Interviewer: The target is a CdiI immunity protein domain-containing protein from Gammaproteobacteria.

Target sequence: MESYKLIKSVLGGIYGAQLGLDDEEAIAAFRKDLQHEPFRKGIETELKKAFGDESLSWEKLMDDCEVSFFETEEEAKSVAKEFLWDVVFPAD

Starting minibinder: SPFAQLSKEERRELYAIFEELKRLLQAAVNSADAIEAILREMERIVAEKGPAYERIFSGLYEKYANLRDELRRRGVQ

This is the structural model for those sequences.
Amino acid sequence: MESYKLIKSVLGGIYGAQLGLDDEEAIAAFRKDLQHEPFRKGIETELKKAFGDESLSWEKLMDDCEVSFFETEEEAKSVAKEFLWDVVFPAD
Amino acid sequence: SPFAQLSKEERRELYAIFEELKRLLQAAVNSADAIEAILREMERIVAEKGPAYERIFSGLYEKYANLRDELRRRGVQ
Repeated sequence: MESYKLIKSVLGGIYGAQLGLDDEEAIAAFRKDLQHEPFRKGIETELKKAFGDESLSWEKLMDDCEVSFFETEEEAKSVAKEFLWDVVFPAD
Repeated sequence: SPFAQLSKEERRELYAIFEELKRLLQAAVNSADAIEAILREMERIVAEKGPAYERIFSGLYEKYANLRDELRRRGVQ
């Protein structure tokens, strides 16, 4: 089973650089997809695993999905949190 | 994918270009002439980088061209 298939589909299919969506447009598209409960639950499961996965490079994953280049792992993970975690698990 | 044929440094440059184009679109603020300038900038980049980059920019070019055309139809009023 390929790790993080739903995360990869969101990164490449919504946040991909060639798609030309600004951040607000992309987040809105992601929120619309999250209305589908099986997709939301799958993404929740993958995000909980991915953000605790010390072997995962967010810098590499973002480039592999053609999202963006990041100078550091810390920068890449911060953007991943904003684009994914914070959308799925918003603070009050 | 067209990105797969590029080196890491070429991809780094490409992502910076996409970010700049996005900033230029935001600054255009529904100006068809400003979007036209962005389209010409993409054409210039493809001319400098080579035809392989045409595929890389084709989707964004079409999106911005459609937006420019839509704004000009409204501005004909």

All structures and outcomes here are computed predictions, not measurements.

What happens with the binder edits Arg12→Leu and Gln26→Ala?

Designer: Computed binding goes down, so the starting design remains the template, the best design so far. In helix 1, binder Arg12 rests against target Phe69 and forms a salt bridge with target Glu71, while binder Gln26 only grazes target Asp22. Losing the arginine is the likelier cause, but the edits come together and the variant cannot be placed reliably on the target.

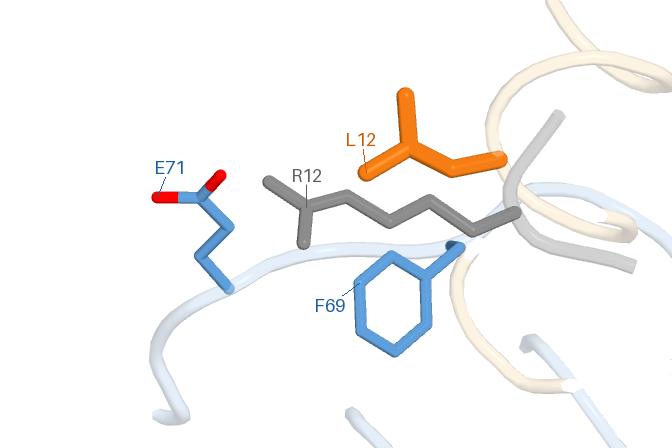
Arg12→Leu beside target Phe69 and Glu71, with the old side chain gray, the new one orange and target residues blue. In every panel, a dashed line is a polar contact in that particular model; a bond that most other predictions lack is treated as absent in the text.

Interviewer: What about Arg55→Tyr, in helix 3?

Designer: The modelled interaction gets much stronger, and this becomes the template. The arginine has no lasting contact, whereas tyrosine lies against target Gln18 and Glu66 and hydrogen-bonds to the latter. Binder Ile56 now meets target Ala17, binder Gly59 makes a backbone-to-backbone hydrogen bond with target Gln18, and binder Lys63 pairs with target Glu25. Binder Tyr15 loses its contacts with target Ala17 and Asp63, but engaging helix 3 seems to outweigh that.

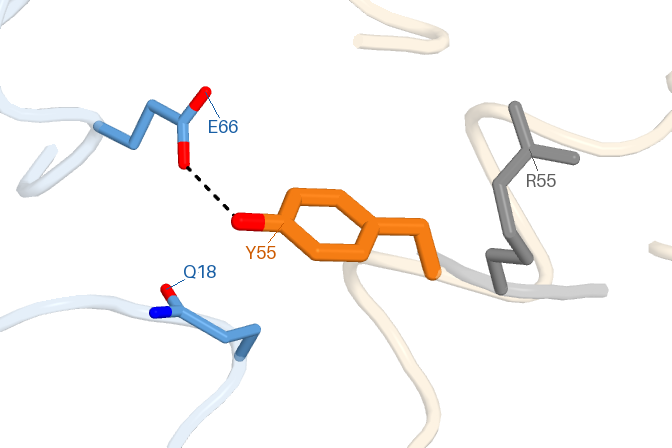
Arg55→Tyr beside target Gln18 and Glu66, with the old binder laid onto the new pose.

Interviewer: And Tyr55→Leu?

Designer: It is heavily disfavored by the calculation. Leucine finds no stable partner, and binder Lys8, Ile56 and Gly59 also lose contacts, despite gains at binder Phe3 and Tyr15. Hydrophobicity alone apparently cannot replace the tyrosine.

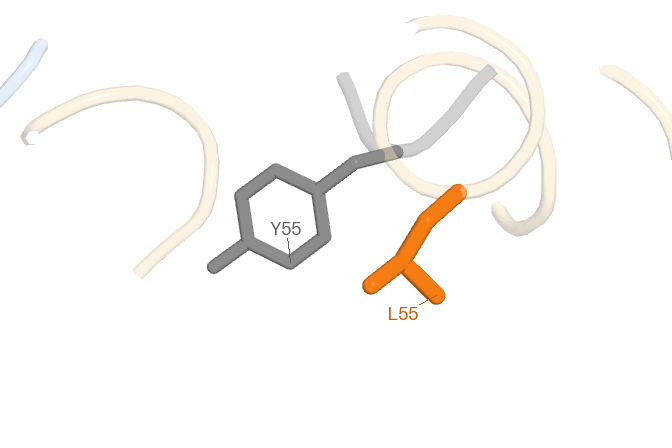
Tyr55→Leu, with the old binder laid onto the new pose.

Interviewer: How does Tyr55→Ile fare?

Designer: It underperforms in silico. Isoleucine only brushes target Gln18 and gives up target Glu66, probably because it lacks tyrosine's reach and hydroxyl.

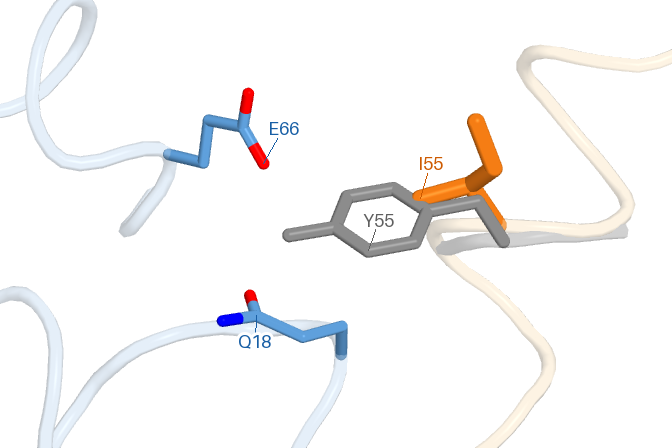
Tyr55→Ile with target Gln18 and Glu66.

Interviewer: What does Tyr15→Ser do in helix 1?

Designer: The modelled interaction weakens. The tyrosine spreads across the target loop from Glu66 to Phe69. Serine still touches target Phe69 and hydrogen-bonds to its backbone and to target Ser68, but those bonds seem not to repay the ring's lost coverage.

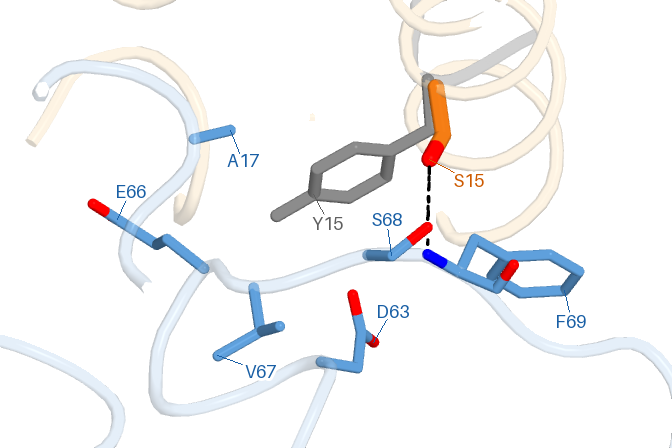
Tyr15→Ser with target Ala17, Asp63 and Glu66 through Phe69.

Interviewer: Suppose Phe3→Leu comes with Gly59→Pro?

Designer: Computed binding falls sharply. In the binder's opening loop, leucine keeps phenylalanine's contact with target Glu66. Proline loses glycine's backbone bond to target Gln18 and only skims that region. Having no amide hydrogen and tending to distort helices, proline is the main suspect, though it isn't tested alone.

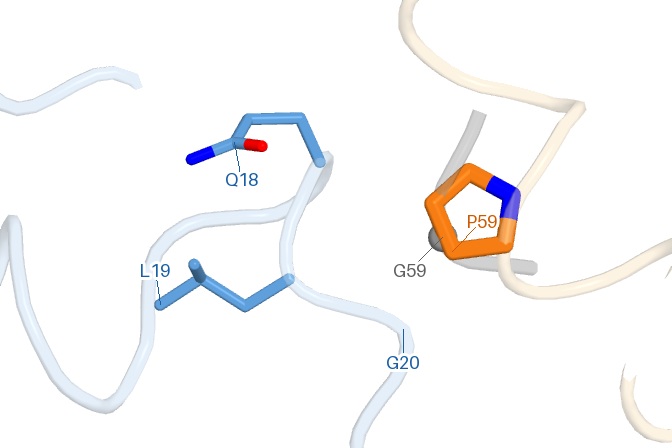
Gly59→Pro with target Gln18, Leu19 and Gly20.

Interviewer: What comes of Leu60→Phe, in helix 3?

Designer: Computed binding is about level, so the template keeps leucine. Leucine hardly reaches target Gly20, while phenylalanine settles against target Gly20 and Leu21. Binder Tyr15 meanwhile loses target Glu66, which may cancel the gain.

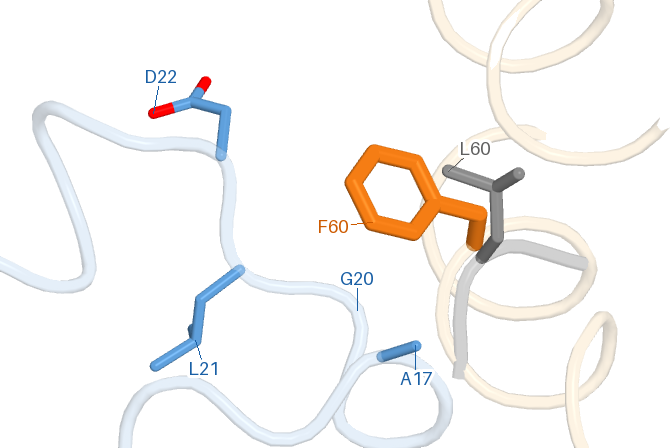
Leu60→Phe with target Ala17, Gly20, Leu21 and Asp22.

Interviewer: And Phe18→Ala together with Tyr55→Arg?

Designer: That variant underperforms by a wide margin in silico. Alanine removes the helix 1 phenylalanine's contact with target Ala17. Arginine forms a salt bridge with target Glu66 but lacks tyrosine's packing. Given the earlier comparison at position 55, arginine could explain much of the drop, leaving alanine's share unknown.

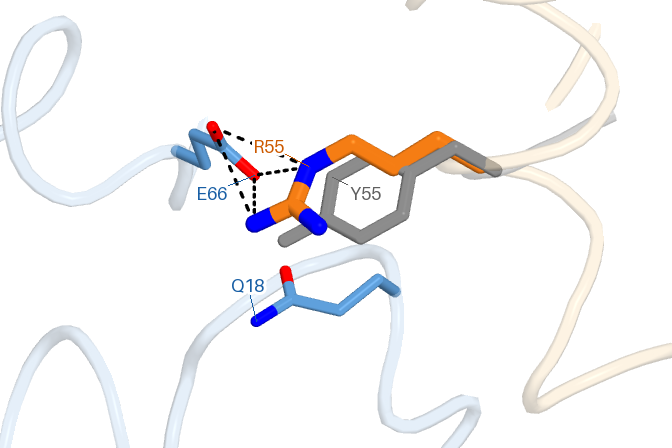
Tyr55→Arg with target Gln18 and Glu66.

Interviewer: How about Lys8→Arg with Tyr55→Ser?

Designer: The calculation disfavors the pair. In helix 1, arginine preserves lysine's salt bridge to target Glu59 and its contact with target Phe69. Serine scarcely reaches target Gln18, and binder Ile56 and Gly59 lose their contacts, although binder Tyr15 regains some. I infer that helix 3 loosens, but the edits aren't separated.

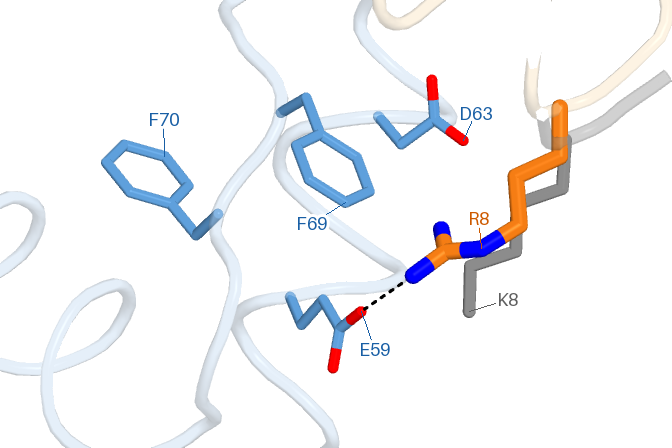
Lys8→Arg with target Glu59, Asp63, Phe69 and Phe70.

Interviewer: What happens with Lys22→Phe and Leu60→Ala?

Designer: Computed binding goes up, and both edits enter the template. The helix 1 lysine only skirts the target loop around Asp22, whereas phenylalanine lies along target Gly20, Leu21 and Asp22. Binder Glu19 also gains a hydrogen bond to target Ser68. Alanine, like leucine, just grazes target Gly20. A flat ring plausibly suits the exposed backbone around a glycine, but the credit belongs to the pair.

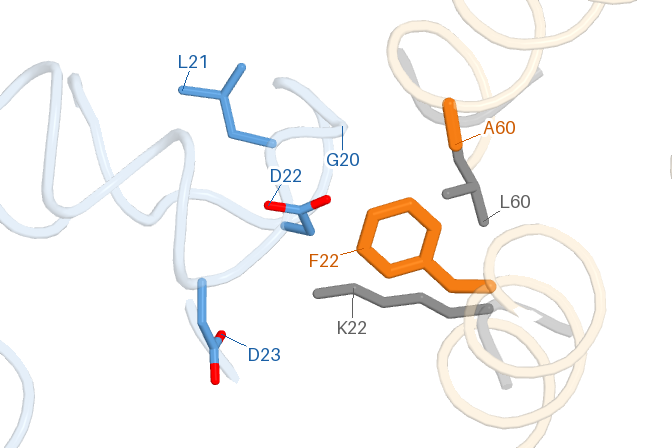
Lys22→Phe and Leu60→Ala with target Gly20, Leu21, Asp22 and Asp23.

Interviewer: And Tyr15→Phe?

Designer: The modelled interaction is essentially unchanged, and tyrosine stays. Phenylalanine covers the same target stretch, Glu66 to Phe69, suggesting that the ring matters more than the hydroxyl.

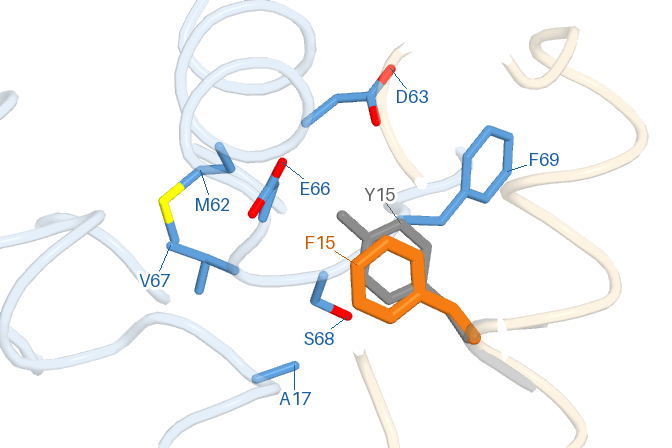
Tyr15→Phe with target Ala17, Met62, Asp63 and Glu66 through Phe69.

Interviewer: What does Tyr55→Gly do?

Designer: Computed binding drops. Without a side chain, this position loses target Glu66 and keeps only a faint contact with target Gln18. Glycine may also destabilize the helix, and a regained hydrogen bond from binder Tyr15 to target Asp63 apparently doesn't compensate.

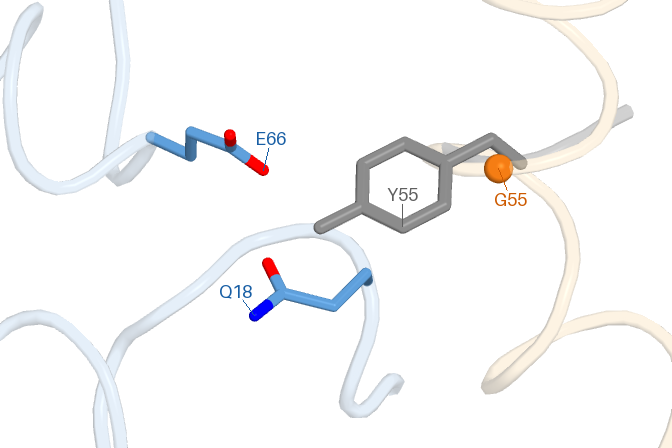
Tyr55→Gly with target Gln18 and Glu66.

Interviewer: How does Phe3→Val fare?

Designer: It outperforms the template in silico and replaces it. Valine touches target Glu66, as phenylalanine does. Binder Tyr15 trades target Val67 for Ala17, and binder Tyr55 loses both its packing and its hydrogen bond with target Glu66. These contacts don't explain the improvement.

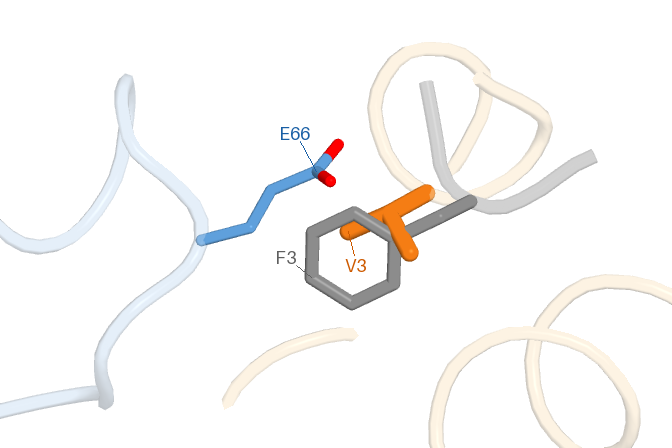
Phe3→Val with target Glu66.

Interviewer: What about Tyr55→Asn with Ser58→Gln, both in helix 3?

Designer: The calculation has no clear preference, so neither is kept. Asparagine lightly touches target Gln18 and Glu66, binder position 58 stays marginal to target Gln18, and binder Tyr15 loses target Ala17. Perhaps Tyr55 matters less once its hydrogen bond is gone, or perhaps the new polar residues compensate.

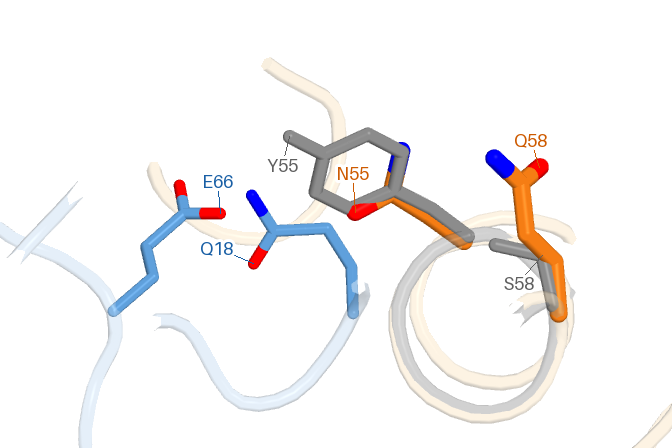
Tyr55→Asn and Ser58→Gln with target Gln18 and Glu66.

Interviewer: And Lys63→Arg, further along that helix?

Designer: Computed binding holds about steady, and lysine remains. Both residues pair with target Glu25 and hydrogen-bond to the backbone of target Gly20, so either positive group seems to serve. Arginine also leans on that glycine, and binder Tyr55 recovers its bond to target Glu66, without evident benefit.

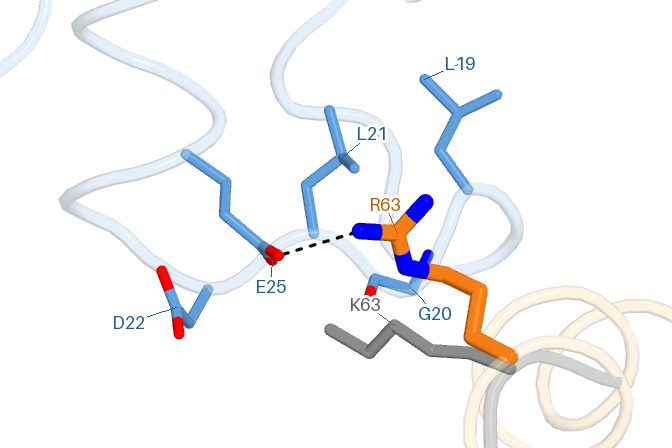
Lys63→Arg with target Leu19 through Asp22, and Glu25.

Interviewer: What comes of Phe22→Tyr?

Designer: It performs about the same in silico, so the template keeps phenylalanine. Tyrosine adds hydrogen bonds to the backbone of target Gly20 and Asp22 but loses target Leu21. The new bonds may merely offset that loss and the cost of stripping water from the hydroxyl.

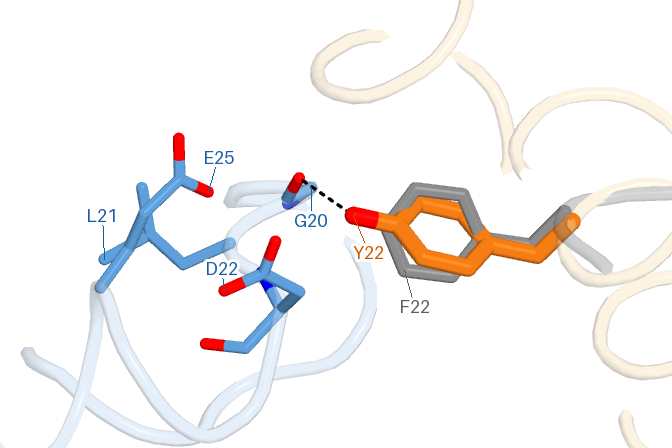
Phe22→Tyr with target Gly20, Leu21, Asp22 and Glu25.

Interviewer: Which design ranks highest overall?

Designer: The one carrying Phe3→Val, Lys22→Phe, Arg55→Tyr and Leu60→Ala. Its predicted binding is far stronger than the starting design's, and its interface is modelled with confidence.

Final sequence: SPVAQLSKEERRELYAIFEELFRLLQAAVNSADAIEAILREMERIVAEKGPAYEYIFSGAYEKYANLRDELRRRGVQ

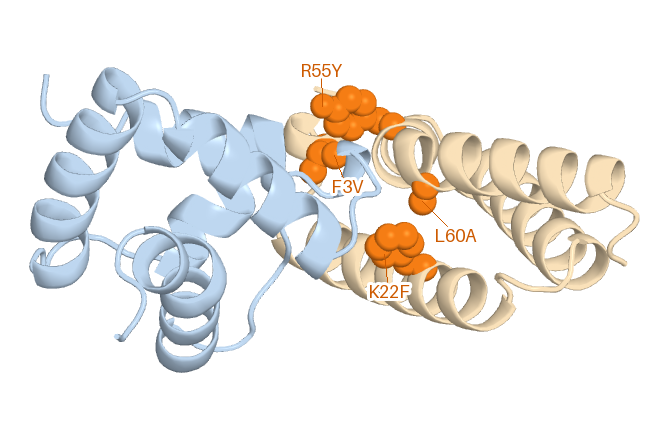
The final complex, with the target pale blue, the binder pale orange and side chains that differ from the start as orange spheres.

Interviewer: So what does this target want from a binder?

Designer: The predictions favor aromatic rings laid over two target loops: binder position 15 on the Glu66 to Phe69 stretch, and position 22, alongside binder Ala60, on Gly20 to Asp22. Phenylalanine or tyrosine serves at either. They also favor helix 3 seated against target Ala17 and Gln18 through binder Tyr55, Ile56 and Gly59, and valine over phenylalanine at binder position 3.

Around these, binder Lys8, Arg11, Arg12 and Lys63 meet the target's acidic Glu59, Asp63, Glu71 and Glu25, respectively, though no variant isolates the value of those charges.

The calculations argue against serine at binder position 15, and against arginine, leucine, isoleucine or glycine at 55, although asparagine there is tolerated with Gln58 in the final template. Leucine at 12, alanine at 18, serine at 55 and proline at 59 are suspect only from paired edits. Extra contacts alone don't guarantee stronger predicted binding.